Client: The target is N-acetylmannosamine kinase: MTLALDIGGTKLAAARVEGGRVLERLEAPTPTHDRGPEAVTRAVLDLLRPLLPGAKALGVAATGGVAEGKVTALNADTLRGWHGYDLRGALRAATGLPTAVINDADAAAWGEATHGAGRGVENFIFVTISTGVGSGLVLGGHLYLSRHGLHAEMGYMRAPNGTPLELVASGGALDRWARERGWEGAREVVRRAAADPAAEAKLAESAALIADKLADLKVMLGLERAVIGGGLGLSAGYIERVRAALGRLDPLYGLEVVPAALGADAGLIGAAGWAERSLND

The starting minibinder is: MKITINLADNNPDHTVDDIDDDYLRSIGLDPDDPDVAAQVDAEKEKFREKYGDSDEPPDFTIRIIR

Computed backbone of the complex, before any changes:
Amino acid sequence: MTLALDIGGTKLAAARVEGGRVLERLEAPTPTHDRGPEAVTRAVLDLLRPLLPGAKALGVAATGGVAEGKVTALNADTLRGWHGYDLRGALRAATGLPTAVINDADAAAWGEATHGAGRGVENFIFVTISTGVGSGLVLGGHLYLSRHGLHAEMGYMRAPNGTPLELVASGGALDRWARERGWEGAREVVRRAAADPAAEAKLAESAALIADKLADLKVMLGLERAVIGGGLGLSAGYIERVRAALGRLDPLYGLEVVPAALGADAGLIGAAGWAERSLND
Amino acid sequence: MKITINLADNNPDHTVDDIDDDYLRSIGLDPDDPDVAAQVDAEKEKFREKYGDSDEPPDFTIRIIR
């Protein structure tokens, strides 16, 4: 029995995971007034407490850069005051469990690799397109992790205008664009796409920007597949738009694009599986 | 699937009214599923009845058992 945490800027989750299945899940919003590492650690320990009996290990999916179990927030709006915080050490001390910590998109990529749409694929990228753009890489059947904690960050790759990709292609970018037009947000853009050429053009623009980076990464890394998740990424027609954008390129850049299979559980499943793999030496 | 909403002591910034359709989707629950909607509505009402009307509204956790 392995426990998992998913520590995000808006939500915290704790789970019992077995055989790639989430058996029990506890969920709470991330504290809004104090997103510092000590307050968040207390919040996740409270979530874990009912799950601790019988647990053998703890896997953690955390937003931000992770090096040697230490978490640094890459976006101050998400988590503030996280500067190499020893999350792994804090959780090991408080729970007594062997603990592994990786980035949330890396955890989701590993979940998809082991139990989802990345099974049997040696080289693939997981991309989640929601408020932001997150990604994780599986290369040679192994989760790719840099020593410094910055890796597989498609959202920080640059769009052609020099802007970080996430600021122009994400669900958050579509939300802002929609609200300037008096619409509710990205969900309304998706809803309107069949009848409103501006909505369709905006979605096609987002998908083409994603496809452009996938094409580059395909030839750089020999990718066989892109696994797309997230609220925008899984919205009606989004993957088809990514496929269409790739299909307009030379066949050299051809890449199979499929929906992610594990939904909201991907990070928890991946974090638990990673802890089991990395701690059983 | 069983859904419950429980008291949390460490996060006073949220109320059960913050559990909207988008929140449910973000944690893997389908708000258009009648069984999910009925359980969530019933749990919200129980939570409000038990913990409502404090000067500091209590926070919550959501528990999902499969």

Where do they meet?

Consultant: The binder's second strand pairs with the target strand around Arg25 and Glu27. A binder loop reaches the target's Pro29 to His33 stretch and the helix carrying Asp46. All structures and binding changes here are computed predictions, not observations.

Client: For the first trial, is the binder worse after Arg66Phe?

Consultant: No, it is predicted to bind better, and becomes the incumbent. Arg66 formed a salt bridge with target Asp265. Phe66 gives that up but packs against target Val22 and Arg25, keeping the backbone hydrogen bond to Leu23. Covering this patch with a ring seems worth more than the charge pair.

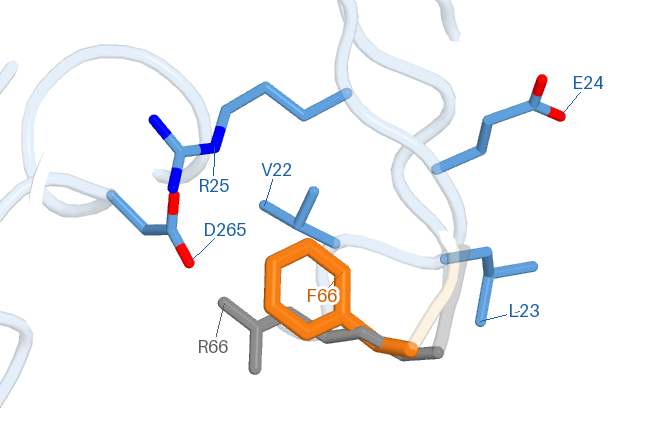
Arg66Phe near target Val22, Arg25 and Asp265, with the old side chain gray, the new one orange and target residues blue. These views use one predicted model apiece and draw its polar contacts as dashes; the discussion ignores those that don't recur across predictions.

Client: Might Asp13Phe be expected to bind more poorly?

Consultant: Yes, much poorer binding is expected, with no reliable pose. Asp13 hydrogen-bonds to the backbone of target Thr32 and His33, which a phenyl ring cannot do. That probably unmoors the loop.

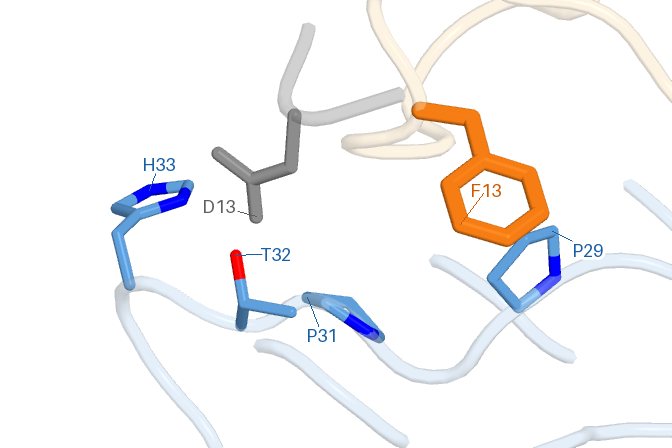
Asp13Phe, laid onto the earlier pose, beside target Pro31, Thr32 and His33.

Client: True or false: Asp9Gly/Lys44Leu/Phe60Tyr binds less tightly than the incumbent.

Consultant: False; predicted binding is roughly equal, so the incumbent stays. Asp9 only grazed target Asp46 and Arg49, position 44 makes no lasting contact either way, and Tyr60 rests on target Pro29 as Phe60 does.

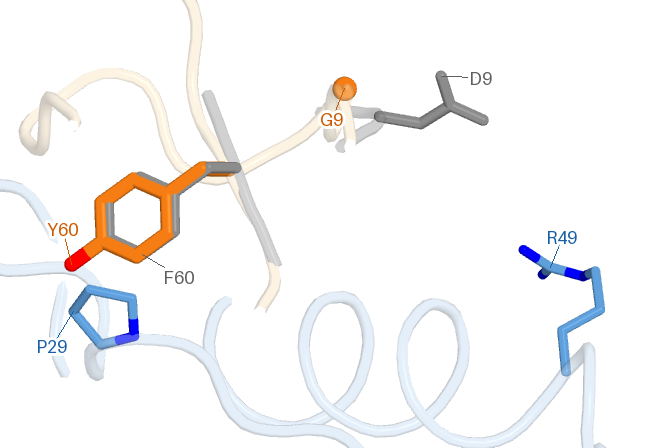
Phe60Tyr and Asp9Gly with target Pro29 and Arg49.

Client: Is Asp13Val/Arg25Lys a gain or a loss?

Consultant: A large predicted loss, with no dependable pose. Valine cannot make Asp13's side-chain hydrogen bonds, while lysine retains the positive charge that binder Arg25 holds near target Arg187. I suspect position 13, though this trial cannot separate them.

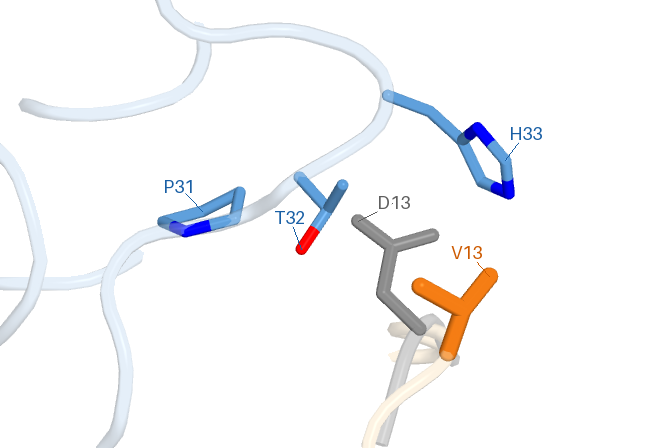
Asp13Val beside target Pro31, Thr32 and His33.

Client: Does His14Ile/Gly28Val improve binding?

Consultant: No, modelled binding is far worse, and the placement is uncertain. His14 lay on target Pro29 and hydrogen-bonded to Thr30's backbone; isoleucine has no ring or polar group. Gly28 skims target Ala264, where valine might crowd or strain the loop. Either could be responsible.

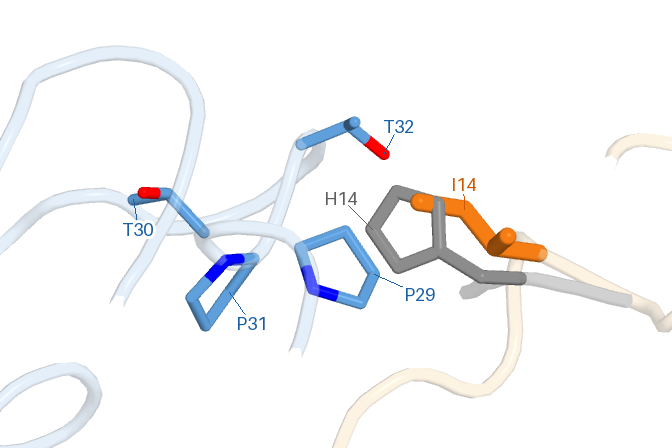
His14Ile beside target Pro29 through Thr32.

Client: Would Gly28Trp/Thr61Val/Ile62Ser hurt binding?

Consultant: Yes, it is predicted to hurt badly, leaving no convincing complex. Thr61 packed on target Leu47, and Ile62 paired its backbone with target Glu27. Serine might loosen that strand, or tryptophan might not fit at Gly28, but nothing singles out a cause.

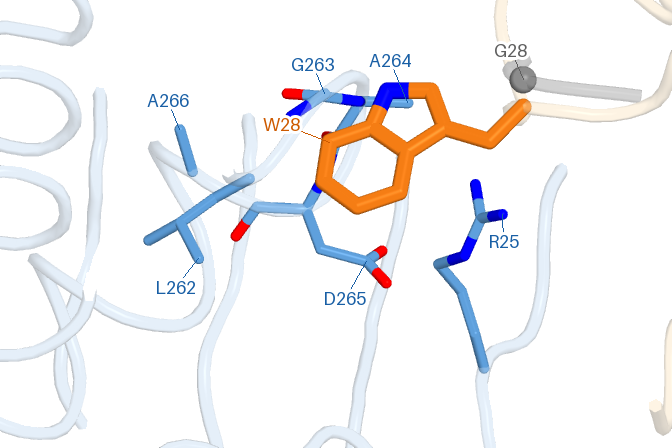
Gly28Trp, laid onto the earlier pose, near target Arg25 and Leu262 through Ala266.

Client: Is the binder worse after Ser26Tyr/Phe66Gln?

Consultant: Yes, far worse in the prediction, with no settled pose. Little Ser26 sat against target Lys11, where tyrosine may be too bulky, and glutamine removes the ring covering target Val22 and Arg25. Both could contribute.

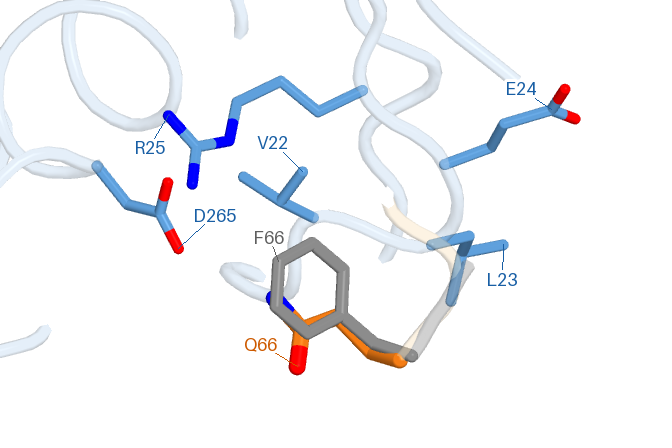
Phe66Gln near target Val22 through Arg25 and Asp265.

Client: Might Thr61Val/Ile62Val bind more poorly?

Consultant: No; it is expected to bind better, and becomes the incumbent. Val61 keeps the contact with target Leu47 and adds Leu26, while Val62 preserves the backbone pairing with target Glu27. Replacing a hydroxyl with a methyl plausibly suits those leucines, although neither mutation is tested alone.

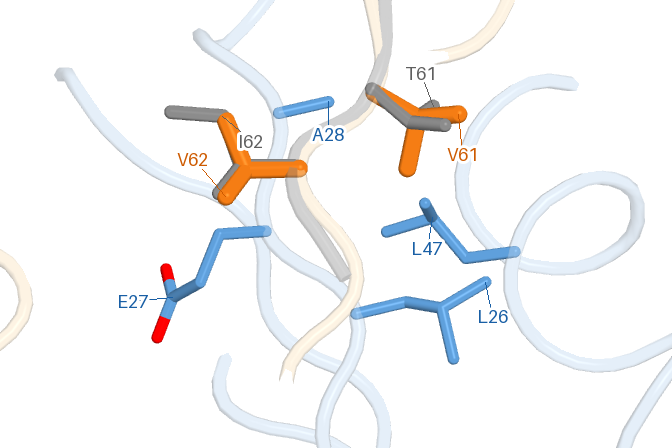
Thr61Val and Ile62Val with target Leu26, Glu27, Ala28 and Leu47.

Client: True or false: Asn6Glu/His14Tyr/Asp59Ser binds less tightly.

Consultant: False; it is predicted to bind more tightly and takes over as incumbent. In the preceding design His14 touches only target Pro29; Tyr14 also packs on Thr30 and hydrogen-bonds to its backbone. Binder Asn10 gains packing on target Asp46, and binder Asn11 a hydrogen bond to Pro29's backbone. Positions 6 and 59 make no steady contact, so tyrosine is the likely, though unproven, contributor.

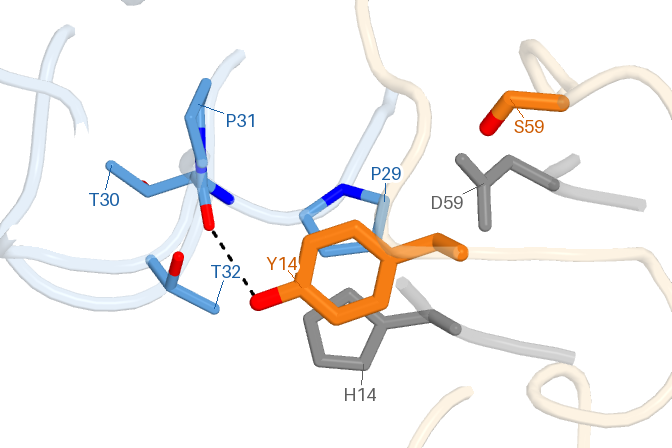
His14Tyr and Asp59Ser, with target Pro29 through Thr32.

Client: Is Tyr14Leu/Arg63Lys/Phe66Gly a gain or a loss?

Consultant: A heavy loss, by prediction. Lys63 preserves the salt bridge to target Glu24 and the packing on Leu26. However, Leu14 loses target Thr30, Gly66 scarcely reaches target Leu23, and binder Asn10 loosens its hold on target Asp46. The missing rings look more costly than the lysine.

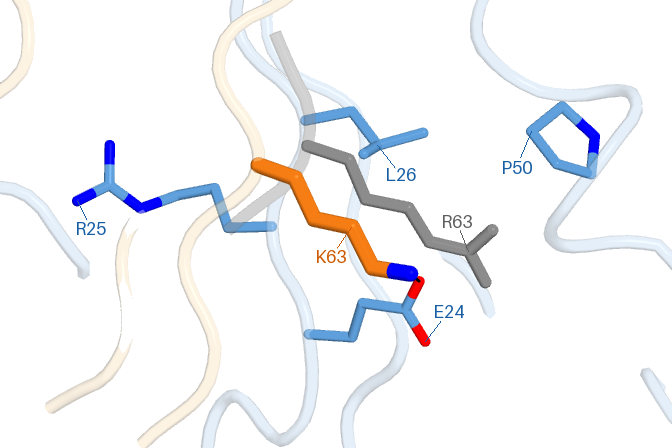
Arg63Lys with target Glu24, Arg25, Leu26 and Pro50.

Client: Does Phe60Ile improve binding?

Consultant: No, computed binding is much worse. Phe60 lay against target Pro29, whereas isoleucine merely brushes Ala28, and neighbouring binder Val61 loses target Leu26. Aromatic faces pack well on proline, which would also explain why tyrosine seemed tolerated here.

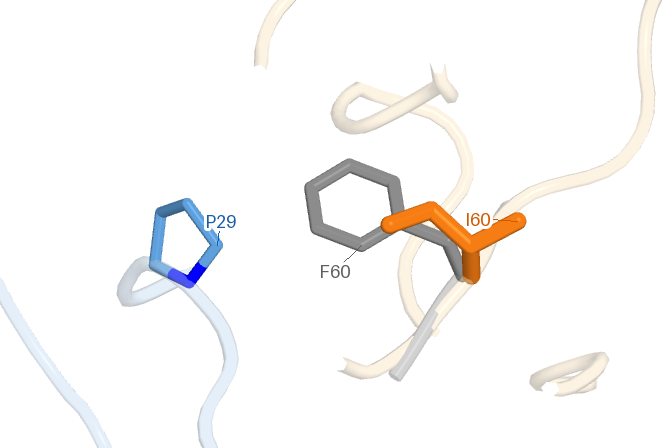
Phe60Ile beside target Pro29.

Client: Would Asn10Pro/Ile27Ala hurt binding?

Consultant: Yes, it is predicted to hurt greatly. Asn10 packed on target Arg42 and Asp46 and hydrogen-bonded to Asp46 through both backbone and side chain. Proline, with no hydrogen to donate, loses these contacts. Ala27 keeps its backbone bond to target Arg25 but no longer packs on Glu27. How the cost divides is unknown.

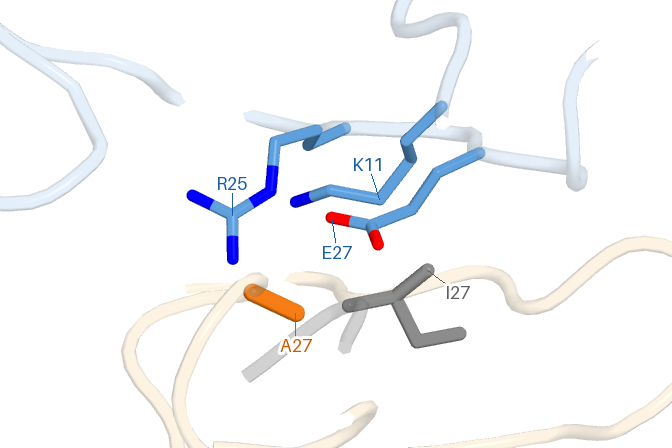
Ile27Ala with target Lys11, Arg25 and Glu27.

Client: Is the binder worse after Val61Glu/Phe66Val?

Consultant: Yes, it is predicted to bind far worse. Glu61 retains target Leu47 but loses Leu26 and Asp46; a carboxylate probably sits badly among leucines and beside another acid. Val66 only grazes target Val22 and Leu23, which the ring covered.

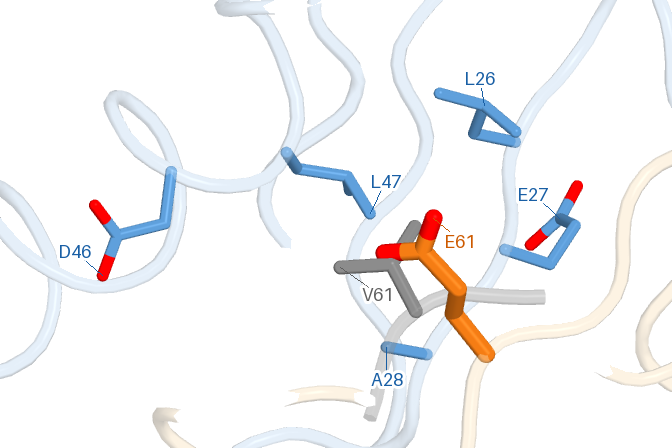
Val61Glu with target Leu26, Glu27, Ala28, Asp46 and Leu47.

Client: Might Ile27His/Arg63Asp/Phe66Tyr bind more poorly?

Consultant: Yes, far poorer binding is expected, without a trustworthy pose. Asp63 would face target Glu24 with a like charge in place of a salt bridge, and histidine may disturb Ile27's packing on target Glu27. Tyr66 keeps a ring, but cannot be judged in this company.

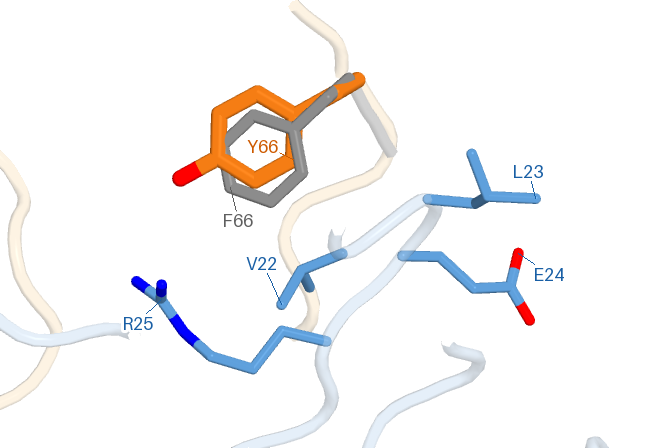
Phe66Tyr, laid onto the earlier pose, beside target Val22 through Arg25.

Client: True or false: Tyr14Arg binds less tightly.

Consultant: True, the model has it binding less tightly. Arg14 still touches target Pro29 but loses the packing and hydrogen bond at Thr30, and binder Tyr23 slips off Pro29. This lone mutation supports the idea that tyrosine itself matters here.

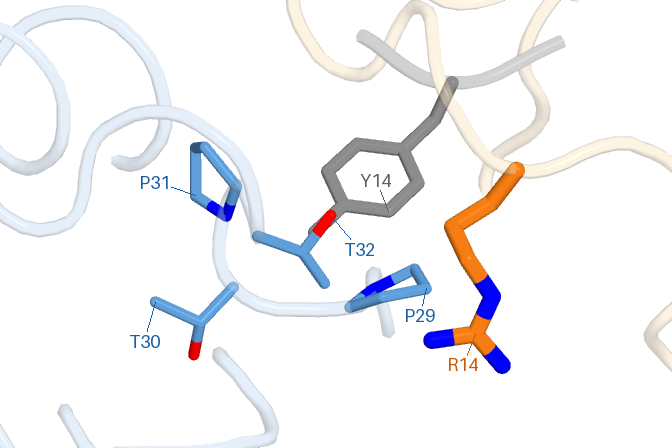
Tyr14Arg beside target Pro29 through Thr32.

Client: Is Pro12Asp/Asp13His/Ile65Glu a gain or a loss?

Consultant: A predicted loss. In the incumbent, Asp13 hydrogen-bonds to target Thr32 and forms a salt bridge with Arg35; histidine hardly touches Thr32. Asp12, like Pro12, makes only glancing contact. Glu65 still packs on target Glu24 but brings a like charge to it, so several causes are plausible.

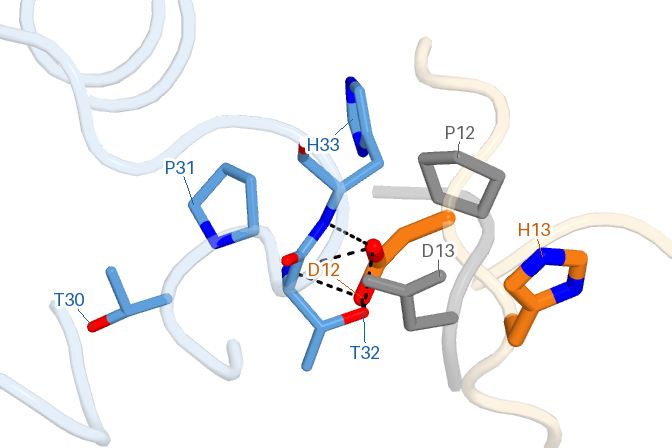
Asp13His and Pro12Asp near target Thr30 through His33, with the old binder laid onto the new pose.

Client: Which design comes out best?

Consultant: The one carrying Asn6Glu/His14Tyr/Asp59Ser/Thr61Val/Ile62Val/Arg66Phe. It is predicted to bind far better than the start, with a confidently modelled interface. Its sequence is: MKITIELADNNPDYTVDDIDDDYLRSIGLDPDDPDVAAQVDAEKEKFREKYGDSDEPPSFVVRIIF

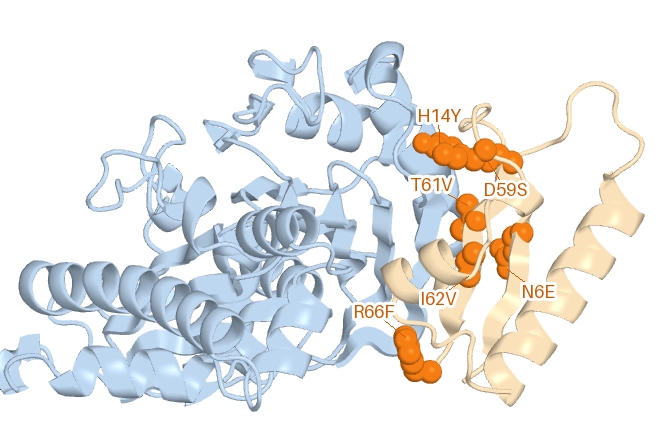
The final complex, target pale blue and binder pale orange, with side chains that differ from the start as orange spheres.

Client: What does this target want from a binder?

Consultant: The predictions favor a strand whose backbone at binder positions 62, 64 and 66 pairs with target Glu27, Arg25 and Leu23. Single mutations give the firmest side-chain preferences: Phe66 over target Val22 and Arg25, an aromatic at 60 on Pro29, Tyr14 across Pro29 and Thr30, and Asp13 by Thr32 and Arg35.

Combined mutations suggest, less certainly, a small nonpolar residue at 61 against the target's leucines, a positive charge at 63 for Glu24, Asn10 to bond with Asp46, and Ile27 to pack on Glu27. The predictions argue against hydrophobic replacements for Asp13, losing the rings at 14, 60 or 66, and, more tentatively, bulk at 26 or 28 and acids at 61, 63 or 65.